# Mutations in a nanobody against a DUF1826 domain-containing protein

The target was a DUF1826 domain-containing protein from Chromobacteriaceae.

Target sequence: MTIAANRYASARLSDNLADLAAIFDPNVELCLYRRPPIADIAGYLCRAGRDGLPGLGWRRVLTPGEAVDAPLADLPGREALYADIAWLCDLYATLTGCDRVGARLEVLSGAMCPRFHVDRIGLRLLCCYQGPGTEWLPDAAADRARLGVDTQSGLVRDAAAIGRALPFSVLLLKGAGWPGANGGAIHRSPAPAPGEPRVLLALDAVC

Starting nanobody, numbered sequentially along the chain: QVQLQESGGGLVQPGGSLRLSCAASGTSVSSFAMGWYRQAPGKERELVASIFKRDRTIYAESVEGRFTISRDNVKNTLYLQMNSLKPEDTAMYYCRDIIKNSWGQGTQVTVSS

The two are predicted to dock like this:
């Protein structure tokens, strides 16, 4: 390994929730908190999947500390999903200082173009409850000048450096609008496997 | 110009308690995010506890329930109350203004029988 000693410093991965505060470090573009799957949520999604995941694909403005009351099917494990969304909303609001959080719970079942991009606004929280998680390209492994080029030829300097989030991992991504960001976190959504839709929570600030 | 000065470290037996203090000048401890970090010999520096707007807190799992971060805006001082100390808590402890990226010089905590 002759690449610079800090080539992956822009991506901070940890099993320690407190390390999400590294998102405030100027050289960090993303943080990933690894956590084990939550069995009640996985069970809920398995049961709801038999009927096409009814009630998923919603958008709501949440207030931290308030219970999530979304129109999800009443199956075992639903309350665990509500509790986790509320917990993530509280975490996101703590880190951003925002009083309101835009939440999207999406079902992604079609093929998606695996094009790397950077979000244009401040900070996004992602948690994939089912299906393949978000992939990222660390800054040291990228040529950012190639992000805007149609082919993105030469964008990836080291394909082995591409990271992938496991289900239930909590990912914070700086966008280009983050104060002092060095271009933001380069990431993409993987295509789901046939018959296995992605279930993705995305949180954004409503300040 | 931000200056952070830690105090309150020392030698303590397992199960004991210490309170660390961090006196701030050139910034307010009510800054958006303040934190306590630690570095044990041969280990990377890790965040132990952080306090955010409206005194919302986040703790490392290894210290949750045992450590409490707080601040006193009148004294402009950040605190870390450490209870039920274990030998693995032995480290140099650092105060940080996370937003301004300013560090104190550290105070040693040693937990040993």
């Amino acid at each position: 390994m002759t690449i610079a000693a800090n080539r992956y410093a822009s991506a901070r991965l940890s099993d320690n929730l407190a390390d999400l505060a590294a998102i405030f470090d100027p050289n960090v573009e993303l943080c990933l908190y690894r956590r084990p799957p939550i069995a009640d949520i996985a069970g809920y999604l398995c049961r709801a999947g038999r009927d096409g995941l009814p009630g998923l694909g919603w958008r709501r403005v949440l207030t931290p500390g308030e219970a999530v009351d979304a129109p999800l099917a009443d199956l075992p494990g639903r309350e665990a999903l509500y509790a986790d969304i509320a917990w993530l909303c509280d975490l996101y609001a703590t880190l951003t200082g925002c009083d309101r959080v835009g939440a999207r719970l999406e079902v992604l079942s079609g093929a998606m173009c695996p094009r790397f991009h950077v979000d244009r606004i401040g900070l996004r929280l992602l948690c994939c409850y089912q299906g393949p998680g978000t992939e990222w390209l660390p800054d040291a492994a990228a040529d950012r000048a190639r992000l805007g080029v149609d082919t993105q030829s030469g964008l990836v300097r080291d394909a082995a450096a591409i990271g992938r989030a496991l289900p239930f991992s909590v990912l914070l991504l700086k966008g280009a609008g983050w104060p002092g960001a060095n271009g933001g976190a380069i990431h993409r959504s993987p295509a789901p496997a046939p018959g296995e839709p992605r279930v993705l929570l995305a949180l954004d600030a409503v300040c | 110009q931000v200056q952070l000065q830690e105090s309150g470290g020392g030698l303590v037996q397992p199960g004991g308690s210490l309170r660390l203090s961090c006196a701030a000048s050139g910034t307010s401890v009510s800054s958006f995010a303040m934190g306590w970090y630690r570095q044990a010999p041969g280990k990377e520096r890790e965040l132990v506890a952080s306090i955010f707007k409206r005194d919302r807190t986040i703790y490392a799992e290894s210290v949750e329930g045992r450590f409490t971060i707080s601040r006193d805006n009148v004294k402009n001082t950040l605190y870390l109350q450490m209870n039920s100390l274990k030998p693995e808590d032995t480290a140099m402890y650092y105060c940080r203004d996370i937003i301004k990226n300013s560090w104190g010089q550290g105070t040693q905590v040693t937990v040993s029988s």

All structures and effects described here came from computational prediction, and none was measured.

## Arg96→Tyr

Arg96→Tyr, in the nanobody's CDR3, weakened predicted binding relative to the starting design, which served as the first reference. The arginine had formed a salt bridge with target Asp25, whereas the uncharged tyrosine found no lasting partner. Nanobody Arg56 also lost its hydrogen bonds to target Asp90 and Thr94, suggesting that the disturbance spread across the interface.

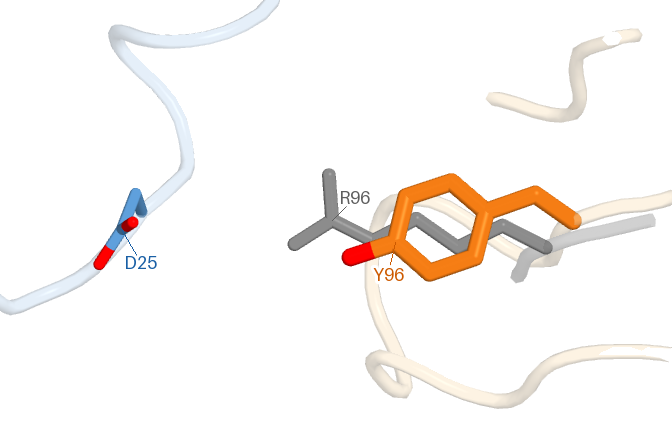
Arg96→Tyr beside target Asp25, with the old side chain in gray, the new one in orange and target residues in blue. Dashes in these pictures mark polar contacts in a single prediction; the description keeps to bonds found in a majority of the models.

## Arg56→Phe

Predicted binding was far weaker with Arg56→Phe in CDR2. The arginine had made a salt bridge with target Asp90, hydrogen-bonded to its backbone and to Thr94, and rested against Thr94. A phenyl ring cannot supply those polar interactions, and the variant could not be placed reliably on the target.

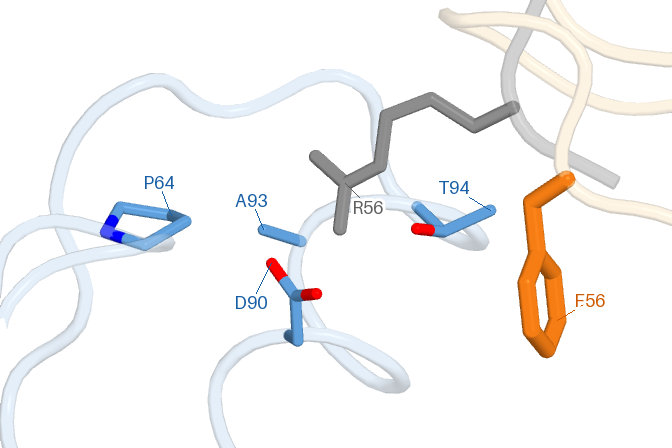
Arg56→Phe with target Pro64, Asp90, Ala93 and Thr94.

## Phe32→Asn

Phe32→Asn in CDR1 was expected to reduce affinity sharply. The ring had lain against target Phe24, Leu95, Thr96 and Gly97, and without it the binding mode became uncertain. A small polar amide was probably a poor cover for this largely nonpolar patch.

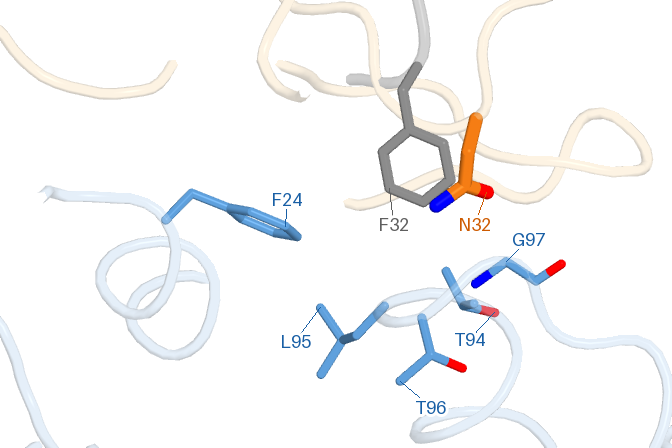
Phe32→Asn with target Phe24 and Thr94 through Gly97.

## Ala33→Gly

With Ala33→Gly, also in CDR1, predicted binding was weaker. Neither residue touched the target consistently, but nanobody Arg56 lost its hydrogen bond to the target's Asp90 backbone, and nanobody Ile58 lost contact with target Thr94. Glycine's flexibility may have loosened the binding loops indirectly.

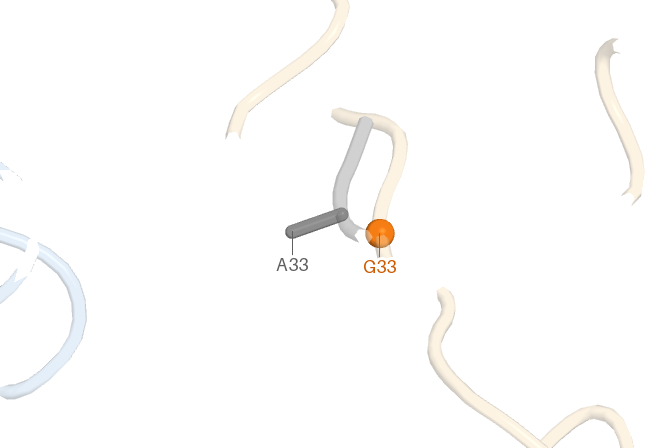
Ala33→Gly, with no target residue near enough to be drawn.

## Ile98→Tyr

Ile98→Tyr in CDR3 strengthened predicted binding, and this variant became the reference. Isoleucine had reached only target Phe24, while the longer aromatic side chain also covered Ala21. Nanobody Arg96 gained a hydrogen bond to the Phe24 backbone, and nanobody Asn101 met target Pro26. Closer seating of CDR3 apparently outweighed the loss of Arg56's hydrogen bond and Ile58's contact with target Thr94.

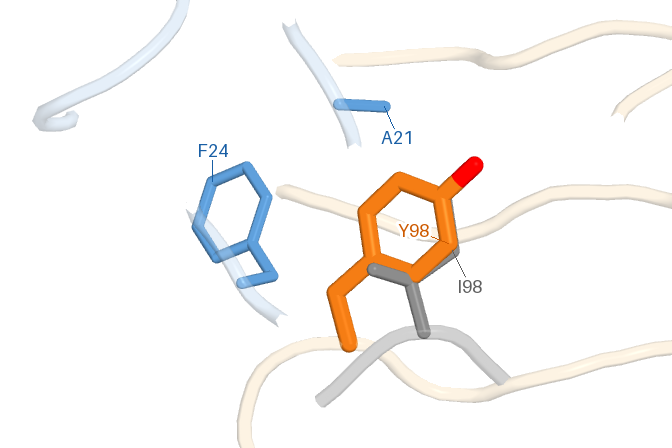
Ile98→Tyr with target Ala21 and Phe24.

## Phe32→Leu

Against the new reference, Phe32→Leu was expected to reduce affinity. The CDR1 ring had touched target Phe24, Thr96 and Gly97, but leucine held no consistent contact, and nanobody Arg96 lost its hydrogen bond to the Phe24 backbone. Leucine kept the nonpolar character but seemed to lack the ring's reach.

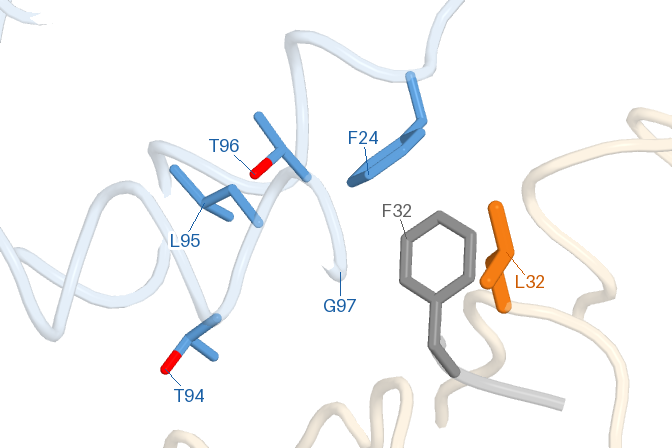
Phe32→Leu with target Phe24 and Thr94 through Gly97.

## Phe52→Leu

Phe52→Leu in CDR2 made predicted binding much weaker. Phenylalanine had bridged target Phe24 and the helical residues Thr94 and Leu95, and the leucine variant had no dependable docking arrangement. Spanning these residues probably took a broad, flat ring as well as hydrophobicity.

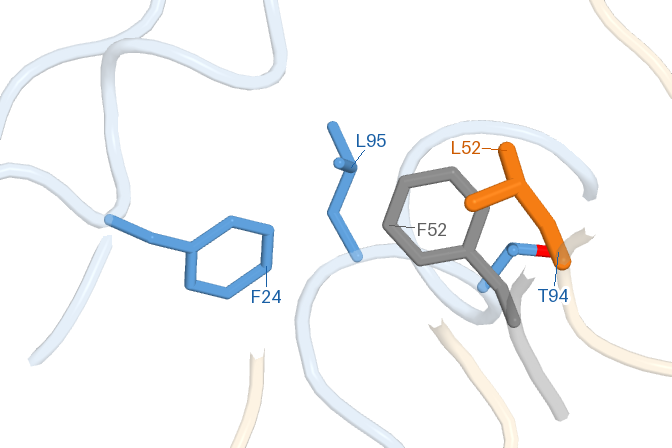
Phe52→Leu with target Phe24, Thr94 and Leu95.

## Arg56→Leu

A large drop in predicted affinity followed Arg56→Leu. Leucine preserved the CDR2 contact with target Thr94 but gave up the salt bridge to Asp90. This pointed to the charged group as arginine's main contribution.

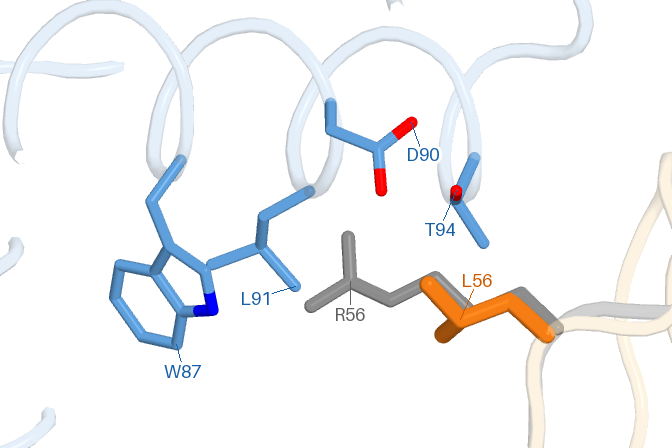
Arg56→Leu with target Trp87, Asp90, Leu91 and Thr94.

## Ala33→Val

Ala33→Val was expected to reduce affinity greatly. In this reference the CDR1 alanine touched target Phe24, as did valine, but nanobody Arg96 lost its hydrogen bond to that residue's backbone. The branched side chain may have crowded the site. Taken with the glycine variant, this suggested that a methyl group was about the size the position could use.

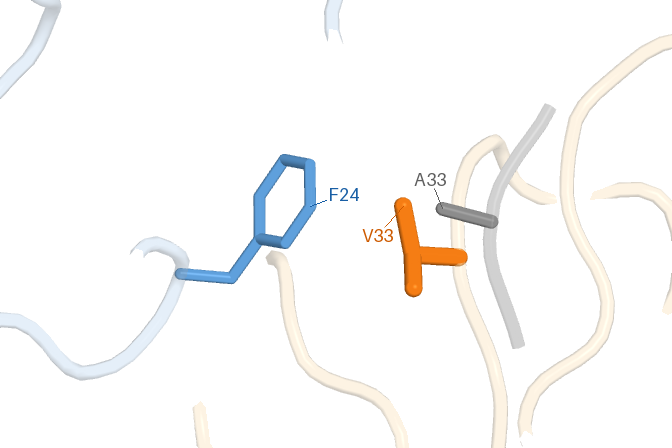
Ala33→Val beside target Phe24.

## Arg56→Phe in the Tyr98 background

Predicted binding was weaker when Arg56→Phe was made in the reference carrying Tyr98. The ring lay against target Thr94, but the salt bridge to Asp90 was gone. The penalty was milder than in the starting design, yet neither nonpolar replacement had made up for the charge.

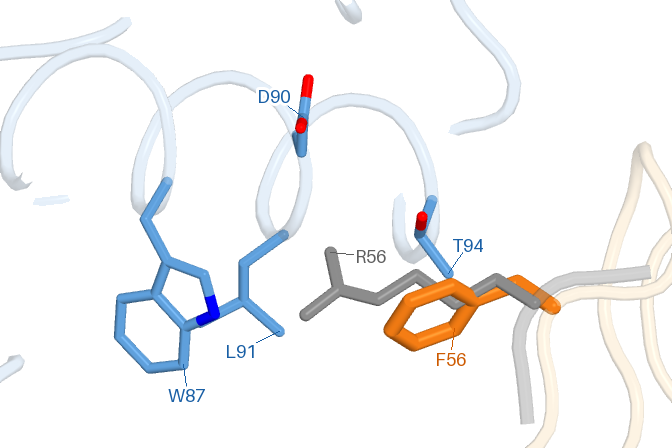
Arg56→Phe with target Trp87, Asp90, Leu91 and Thr94.

## Phe52→Tyr

Phe52→Tyr was expected to enhance affinity and was carried forward with Tyr98 in the reference. Tyrosine kept the CDR2 ring's contacts with target Phe24, Thr94 and Leu95, and nanobody Arg56 regained its hydrogen bond to Thr94. The hydroxyl had no identified hydrogen-bond partner on the target, so its benefit may have been a subtle change in fit.

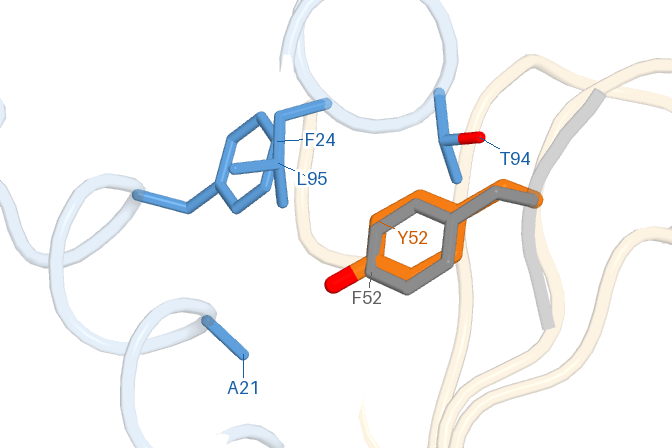
Phe52→Tyr with target Ala21, Phe24, Thr94 and Leu95.

## Phe32→Leu in the Tyr52 background

This time Phe32→Leu left predicted binding essentially unchanged, and the reference kept phenylalanine. Leucine only grazed target Thr96 and Gly97 and lacked the ring's contact with Phe24. Tyr52 may have made the interface less dependent on position 32, although the contacts did not show how.

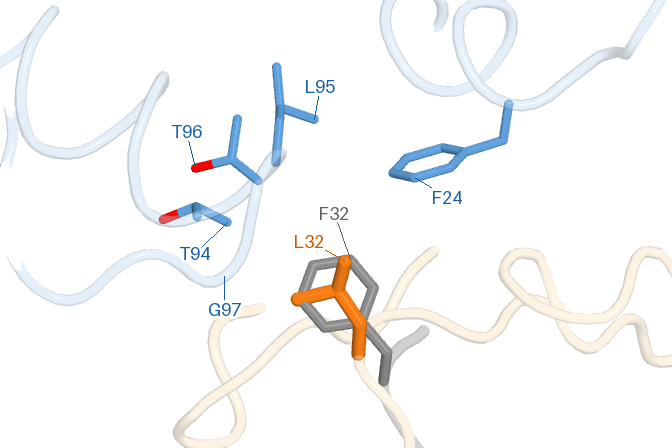
Phe32→Leu with target Phe24 and Thr94 through Gly97.

## Ile58→Tyr

Predicted binding was stronger with Ile58→Tyr in CDR2, which joined Tyr52 and Tyr98 in the reference. Both side chains rested against target Leu17 and Ala18, and the ring may have covered this nonpolar helical surface more fully. Elsewhere, nanobody Arg96 settled against target Phe24, while Arg56 lost its hydrogen bond to Thr94, a bond that was evidently dispensable.

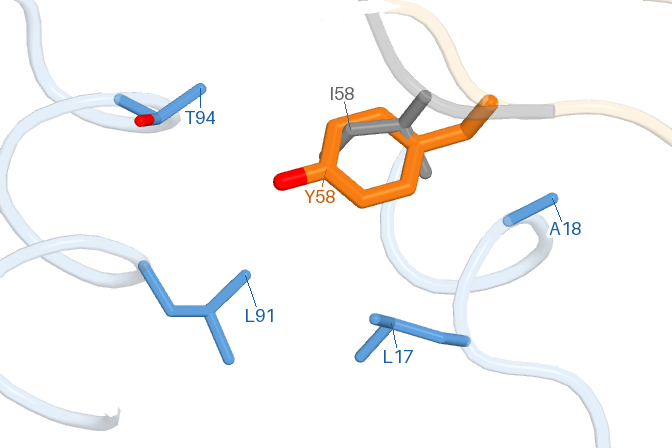
Ile58→Tyr with target Leu17, Ala18, Leu91 and Thr94.

## Ile99→Pro

Ile99→Pro in CDR3 had no clear effect on predicted affinity and was not kept. Both residues merely brushed target Phe24. The position appeared peripheral enough to tolerate even proline's constrained backbone.

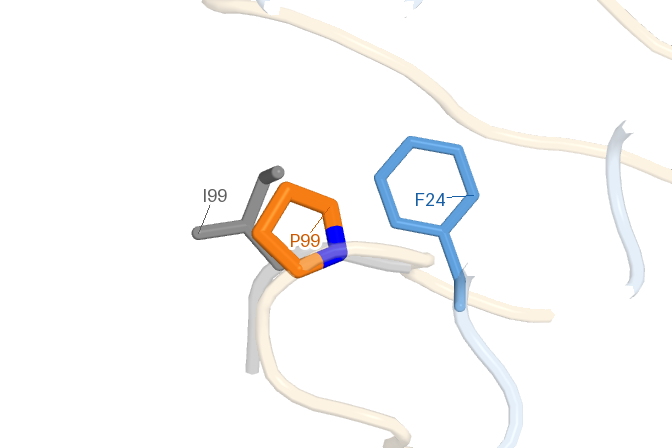
Ile99→Pro beside target Phe24.

## Tyr98→Ile

The reversion Tyr98→Ile weakened predicted binding, so tyrosine stayed. Isoleucine still touched target Phe24 but no longer reached Ala21, and nanobody Arg96 lost both its backbone hydrogen bond and its packing with Phe24. A new contact between nanobody Tyr58 and target Leu91 did not compensate. The result supported the idea that Tyr98 helped seat the rest of CDR3.

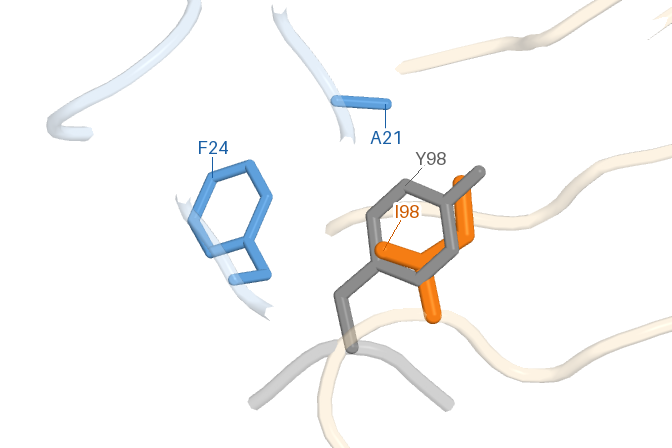
Tyr98→Ile with target Ala21 and Phe24.

## Tyr52→Asp

Tyr52→Asp was expected to reduce affinity severely. It removed the ring that had spanned target Phe24, Thr94 and Leu95, and no trustworthy bound structure emerged. Aspartate was probably too short for this patch and costly to bury because of its charge.

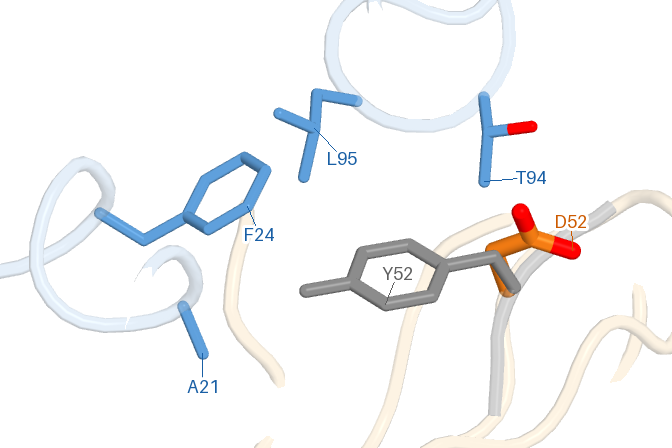
Tyr52→Asp, overlaid on the earlier design's pose, with target Ala21, Phe24, Thr94 and Leu95.

## Asn101→Met

Predicted binding stayed about level with Asn101→Met in CDR3, and asparagine was retained. Each side chain leaned on target Pro26, suggesting that this loop contact had little preference between polar and nonpolar chemistry.

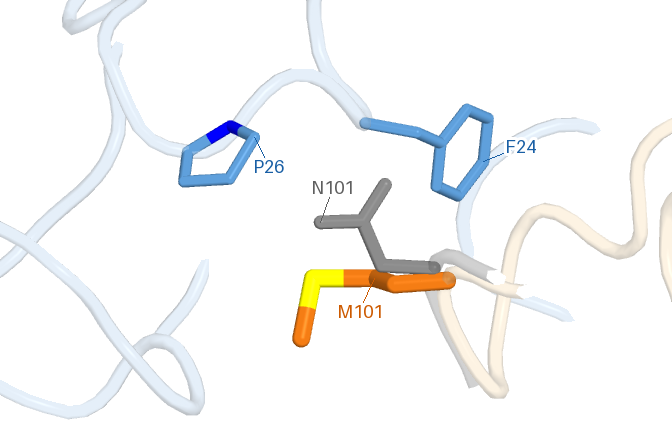
Asn101→Met with target Phe24 and Pro26.

## The resulting design

The best design combined Phe52→Tyr, Ile58→Tyr and Ile98→Tyr. Its predicted binding was far stronger than that of the starting nanobody, and its interface was modelled with confidence.

Final sequence: QVQLQESGGGLVQPGGSLRLSCAASGTSVSSFAMGWYRQAPGKERELVASIYKRDRTYYAESVEGRFTISRDNVKNTLYLQMNSLKPEDTAMYYCRDYIKNSWGQGTQVTVSS

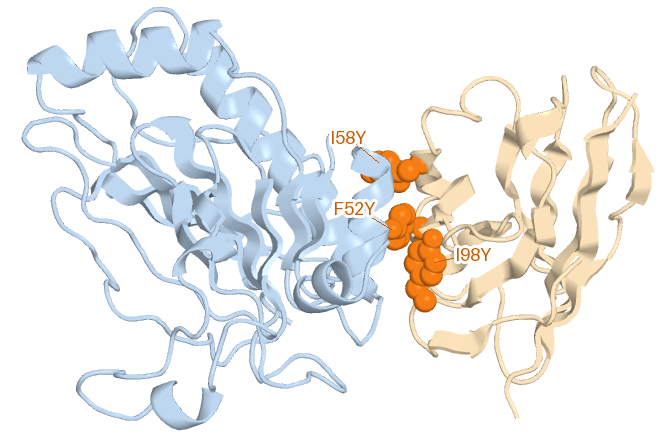
The whole final complex, with the target in pale blue, the nanobody in pale orange and the side chains that differ from the start as orange spheres.

## What the predictions favored on this target

The predictions favored aromatic side chains over the target's nonpolar surface, centered on Phe24. Nanobody position 52 needed a ring across target Phe24, Thr94 and Leu95, with tyrosine preferred to phenylalanine. Tyrosine also outperformed isoleucine at position 98, over target Ala21 and Phe24, and at position 58, over Leu17 and Ala18. Phenylalanine was the safest choice at position 32, although leucine was tolerated once Tyr52 was present.

Positive charge was favored opposite the target's aspartates, with nanobody Arg56 pairing with Asp90 and Arg96 with Asp25. In the final model, nanobody Arg54 also paired with target Asp90, Lys53 hydrogen-bonded to the Gly97 backbone and framework Leu47 touched Ala18, but these positions were never varied. Positions 99 and 101 each accepted the substitution tried, without a predicted gain.

The changes to avoid, by these predictions, were uncharged replacements for Arg56 or Arg96, glycine or valine in place of Ala33, asparagine at position 32, and loss of the ring at position 52 or 98.